# Tuning a nanobody against a nucleotidyl transferase domain

The surface this nanobody covers is made of two helical stretches and nearby loops, where small nonpolar side chains lie among aspartates and lysines. It belongs to a polymerase nucleotidyl transferase domain-containing protein from Verrucomicrobiales.

Target sequence: MTDIKRYCDDIAAACKPQRIILFGSYAYGKPTEDSDVDVLVVLPKSRRVMRDTAVKIRLKVDADFPVDVLVRGEVEVERRVRQKDLFMTHITNEGKVMYEAVHA

Starting nanobody: EVQLVESGGGLVQPGGSLTLSCAASGFTFSKYIMAWYRQAPGKKRELVAAIFLGGSTQYMDSVKGRFTISRDNAKNSVYLQMNSLRAEDTAVYYCAREQGYFIGPDSWGQGTLVTVSS

The predicted pose of the binder on its target:
Amino acid sequence: MTDIKRYCDDIAAACKPQRIILFGSYAYGKPTEDSDVDVLVVLPKSRRVMRDTAVKIRLKVDADFPVDVLVRGEVEVERRVRQKDLFMTHITNEGKVMYEAVHA
Amino acid sequence: EVQLVESGGGLVQPGGSLTLSCAASGFTFSKYIMAWYRQAPGKKRELVAAIFLGGSTQYMDSVKGRFTISRDNAKNSVYLQMNSLRAEDTAVYYCAREQGYFIGPDSWGQGTLVTVSS
């Protein structure tokens, strides 16, 4: 968990997201040695989500463990939750918030 | 006010070594990715090395294995150990505070000149 928190802090320092949410087995299951760490990086509404952002994070922000990174815009996340998308609703309701931006 | 002050530049022979230092003040140093950039005459300023909050590092390809970036959060300082220096490394070296690694720096030092020449 400490290594996961450090990784999320480095992602936050790299791309200044609105939130980072840990999901999957490390958030609400029983991870095995073969389990990936699953993180959702939510970019603020003012930022366009570029297709290659997740790849850039994986290449440039070092993790000492297997990780799967999803990047989504806050507008899309809100829309999918409003539309009762099961995947996004589960992440936002049951995931562990690892980073959240302070808004003025 | 954010201040970044570089030191350690100078004249060195090819194959030599230098250590650059950057003293930071005016912000919470441990919360920022720090970087070294360089600008050779007639060229654009380019990222040389960056160091993340937990100590992970990134390097431009041409300096990998020769340069080492490090930080000391207790001293609000970032360092660049440069070994096996080449003529191509001649540049003004700048310490930078990254606004975000994928966003770019928001603060710079005044620069320190490194000249690699026989």

Residues are numbered sequentially along each chain, without an antibody numbering scheme, and CDR1, CDR2 and CDR3 are the nanobody's binding loops. All structures and binding effects here are predictions, so experiments might show something different. Each mutant is built on and compared with the working design, the best one so far.

## Y101V

What happens when valine replaces tyrosine 101 in CDR3?

Predicted binding is far weaker. The tyrosine rests against target A14 and K60 and shares a backbone-to-backbone hydrogen bond with A14, whereas the mutant cannot be placed reliably. A short, branched valine probably cannot cover the same surface. Y101 stays.

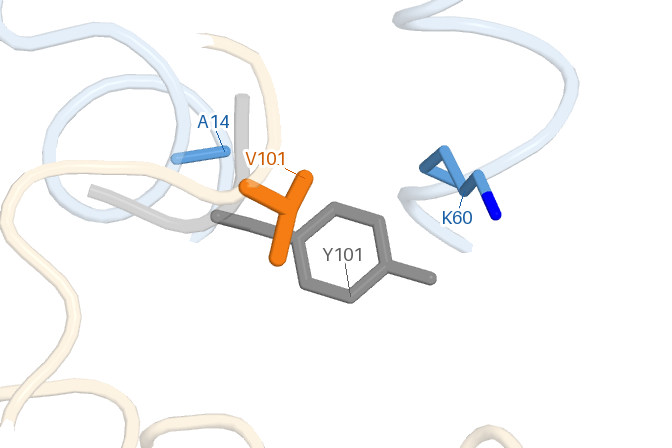
Y101V near target A14 and K60, with the old side chain gray, the new one orange and target residues blue. Each close-up shows one of several predicted models, with close polar atoms joined by dashes; the description keeps to bonds found in a majority of the models.

## G100S

How does serine compare with glycine at the neighboring CDR3 position?

G100S is predicted to be very harmful. Glycine only grazes target A13 and A14, yet serine leaves the binding arrangement uncertain. Such light contacts do not explain the loss; the loop may need a backbone shape that glycine adopts more easily.

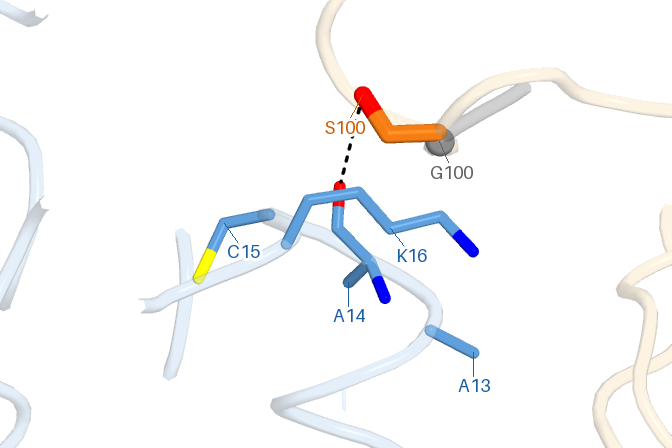
G100S with target A13, A14, C15 and K16.

## S56Y

What does tyrosine do in place of serine 56 in CDR2?

It makes predicted binding much weaker. Serine lies against target D62, but no dependable complex emerges with tyrosine. A broad, rigid ring may fit poorly beside this acidic loop.

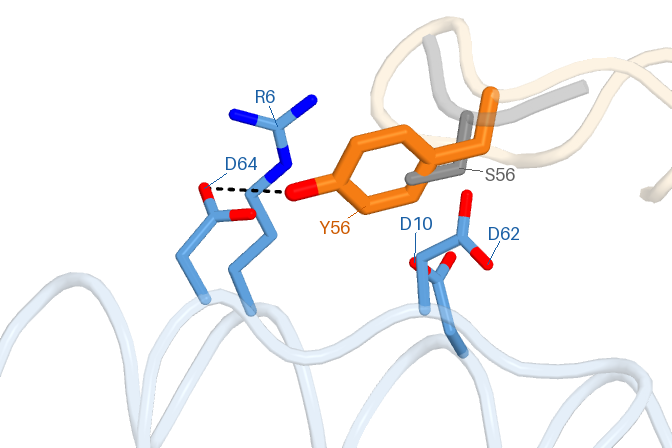
S56Y with target R6, D10, D62 and D64.

## I103E

How does glutamate fare in place of CDR3's isoleucine 103?

The substitution is predicted to be strongly harmful. Isoleucine leans on target K16. Glutamate could in principle pair with that lysine, but the mutant has no well-defined placement, suggesting that nonpolar contact matters more here than opposite charge.

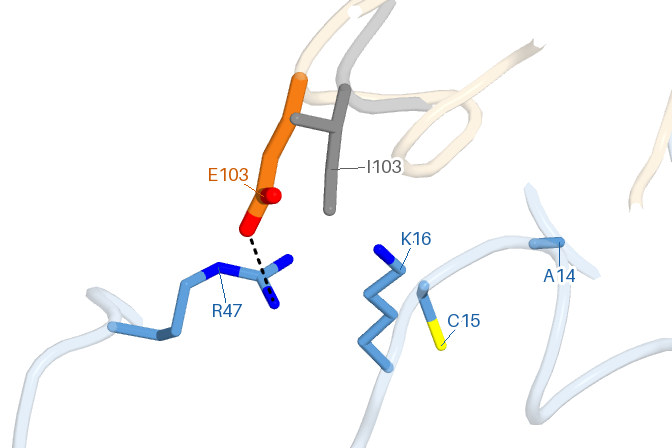
I103E with target A14, C15, K16 and R47.

## F52H

What follows when CDR2's phenylalanine 52 becomes histidine?

Predicted binding becomes far weaker. The phenyl ring sits against target D10 and V61; with histidine, the interface is unresolved. The smaller, more polar ring is probably a poorer partner for the valine.

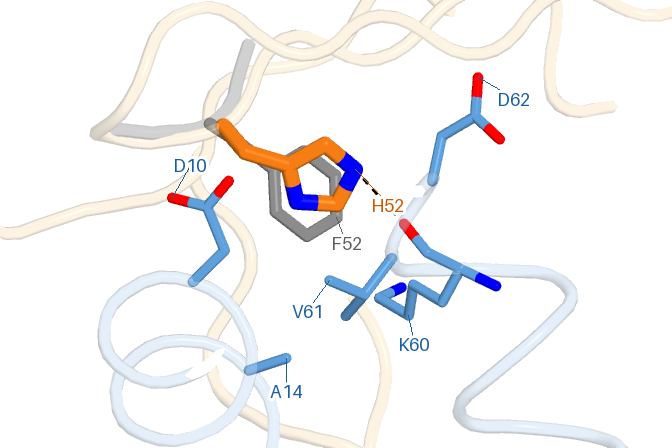
F52H with target D10, A14, K60, V61 and D62.

## F52E

And what of glutamate at the same position?

F52E is also predicted to be very harmful, and it yields no trustworthy complex. It removes the ring that covers target V61 and probably brings a negative charge close to target D10. F52 is retained.

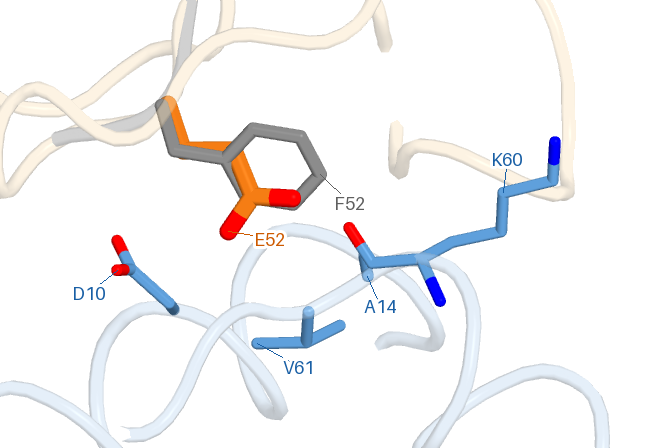
F52E laid onto the earlier design's pose, with target D10, A14, K60 and V61.

## Q58R

What is the effect of arginine in place of glutamine 58 in CDR2?

Predicted binding is weaker. Glutamine contacts target K60 and hydrogen-bonds to its backbone. Arginine keeps both interactions, adding a hydrogen bond to the backbone of target L59 and a salt bridge to target D62. Elsewhere, binder S56 gains a hydrogen bond to target D62, and binder Y101 a backbone bond to target A13. These gains do not explain the result, and Q58 stays.

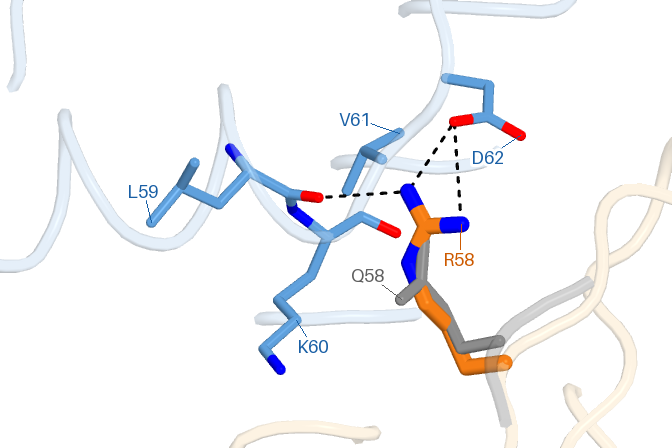
Q58R with target L59, K60, V61 and D62.

## I103K

How does the design respond to lysine at CDR3 position 103?

I103K is predicted to be highly harmful. Isoleucine's contact with target K16 gives way to an uncertain interface. Repulsion between the lysines could contribute, but glutamate also fares badly, so loss of the hydrophobic side chain is the likelier common cause.

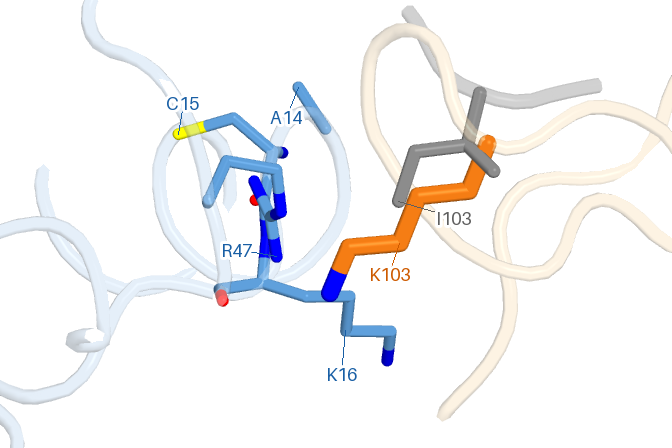
I103K laid onto the earlier design's pose, with target A14, C15, K16 and R47.

## I103T

What if position 103 carries threonine instead?

Again, predicted binding is far weaker, with no reliable placement. Threonine is uncharged and branches like isoleucine, but it is smaller and polar. All three replacements point to a need for nonpolar bulk against target K16.

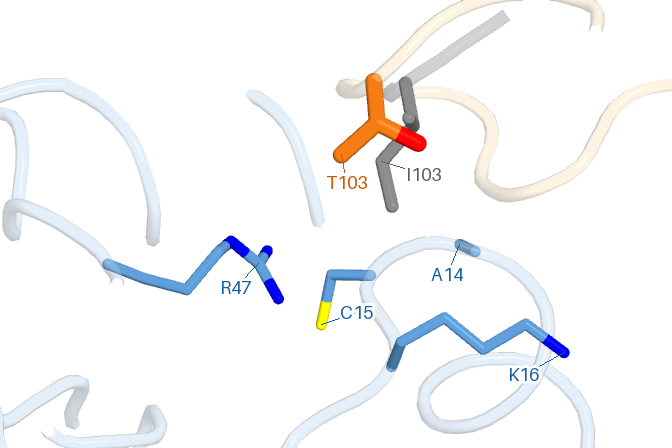
I103T with target A14, C15, K16 and R47.

## T57I

What comes of changing threonine 57 in CDR2 to isoleucine?

This is predicted to be harmful. Either residue only brushes target D62, while binder S56 gains hydrogen bonds to target D10 and the backbone of D62. The contacts leave the loss unexplained. The starting nanobody is still the working design.

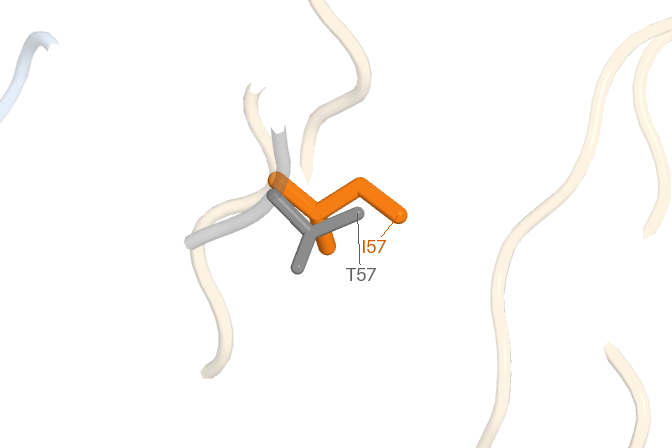
T57I, with no target residue close enough to be drawn.

## G54S

How does serine compare with glycine at CDR2 position 54?

Predicted binding is stronger. Glycine hydrogen-bonds to target D10 through its backbone alone. Serine preserves that bond and adds one from its hydroxyl, a compact donor that probably helps secure the aspartate's carboxylate. G54S joins the working design.

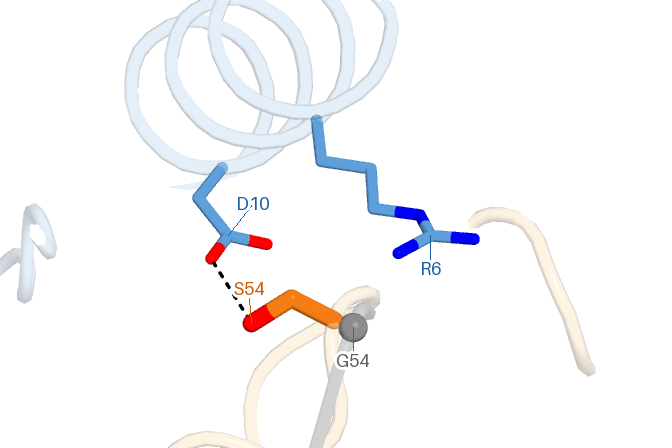
G54S with target R6 and D10.

## S54N

What happens if that new serine becomes asparagine?

S54N is predicted to be very harmful. Asparagine keeps both kinds of hydrogen bond to target D10 and also presses against it, so no lost bond accounts for the result. The larger amide may crowd the site. S54 stays.

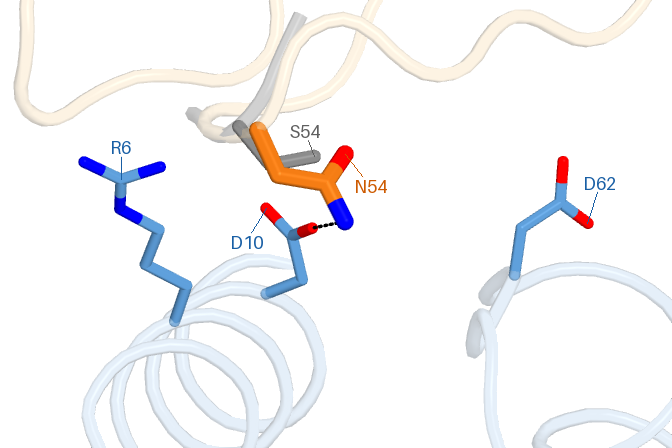
S54N with target R6, D10 and D62.

## S56K

What does lysine do in place of the binder's serine 56?

It is predicted to be helpful. Lysine maintains serine's contact with target D62 and forms a salt bridge with target D64. Its flexible chain and positive tip likely suit this acidic loop in a way that tyrosine's ring does not. The working design now carries G54S and S56K.

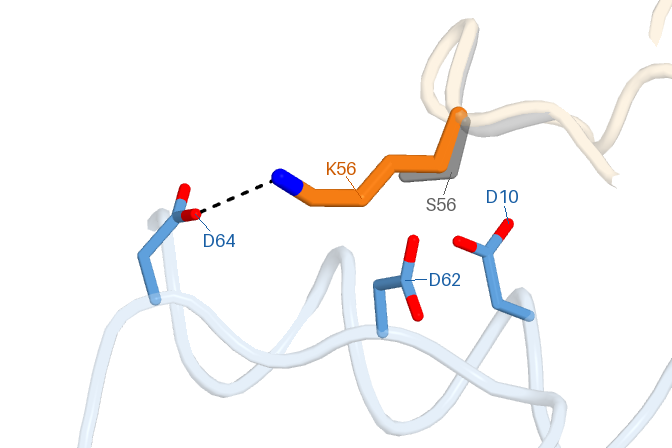
S56K with target D10, D62 and D64.

## K56N

How does asparagine compare with that new lysine?

With K56N, predicted binding is weaker. Asparagine still touches target D62 and adds a hydrogen bond to its backbone, but the salt bridge to target D64 disappears. Binder F102 also loses contact with target V61. The new bond apparently cannot offset these losses, so lysine is kept.

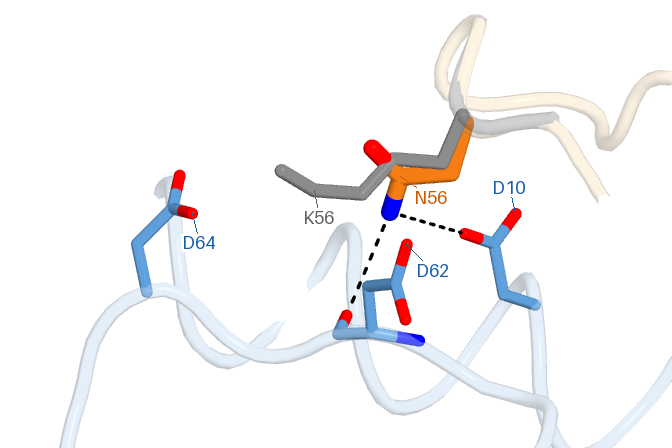
K56N with target D10, D62 and D64.

## T57R

What is the effect of arginine at CDR2 position 57?

T57R is predicted to be harmless, with about the same outcome as the working design. Like threonine, arginine hardly reaches target D62, and it forms no salt bridge. Its charge seems to go unused, and T57 remains.

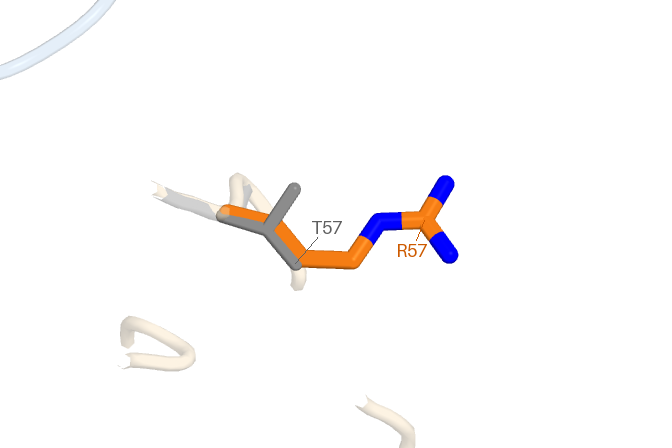
T57R, with no target residue near enough to be drawn.

## L53F

How does phenylalanine fare in place of CDR2's leucine 53?

Predicted binding is much weaker. Leucine nestles against target D9 and A13 while its backbone hydrogen-bonds to target D10. The mutant has no convincing placement, perhaps because a larger, flat ring cannot settle against this helix. L53 stays.

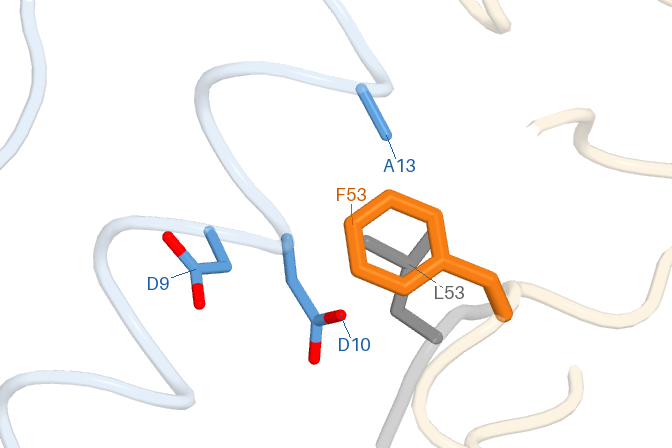
L53F with target D9, D10 and A13.

## G54S and S56K together

The best design carries these two substitutions. Its predicted binding is far stronger than the starting nanobody's, and its interface is modelled with confidence.

Final sequence: EVQLVESGGGLVQPGGSLTLSCAASGFTFSKYIMAWYRQAPGKKRELVAAIFLSGKTQYMDSVKGRFTISRDNAKNSVYLQMNSLRAEDTAVYYCAREQGYFIGPDSWGQGTLVTVSS

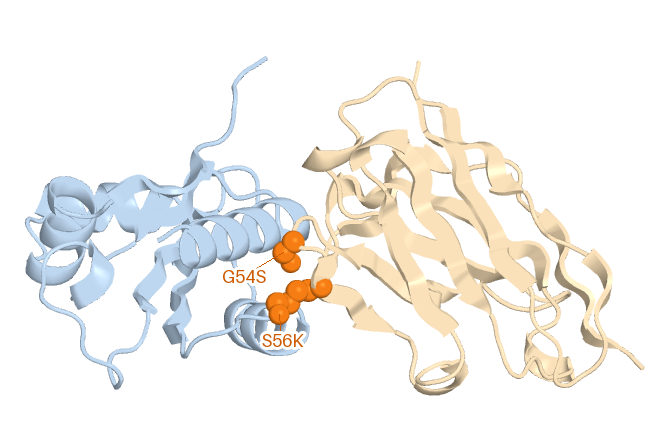
The final complex, with the target pale blue, the binder pale orange and the side chains of binder S54 and K56 as orange spheres.

## What this target wants from a binder

In CDR2, the predictions favor well-placed partners for the target's aspartates: a small hydroxyl at binder position 54 for D10, and a flexible, positive side chain at 56 for D64. They also favor keeping the hydrophobic F52 against target V61, L53 against target D9 and A13, and the neutral Q58 bonded to the backbone of target K60.

In CDR3, they favor glycine at 100, the aromatic Y101 over target A14 and K60, and the nonpolar I103 beside target K16. Binder F102 spans both helical stretches, and CDR1's I33 contacts target A13 and A14, though neither binder position is varied here.

The predictions argue against polar or charged replacements at binder positions 52 and 103, rings at 53 and 56, and asparagine at 54. Neither replacement at 57 offers a gain. Extra contacts alone are a poor guide, since Q58R, T57I and S54N all add some while predicted binding weakens.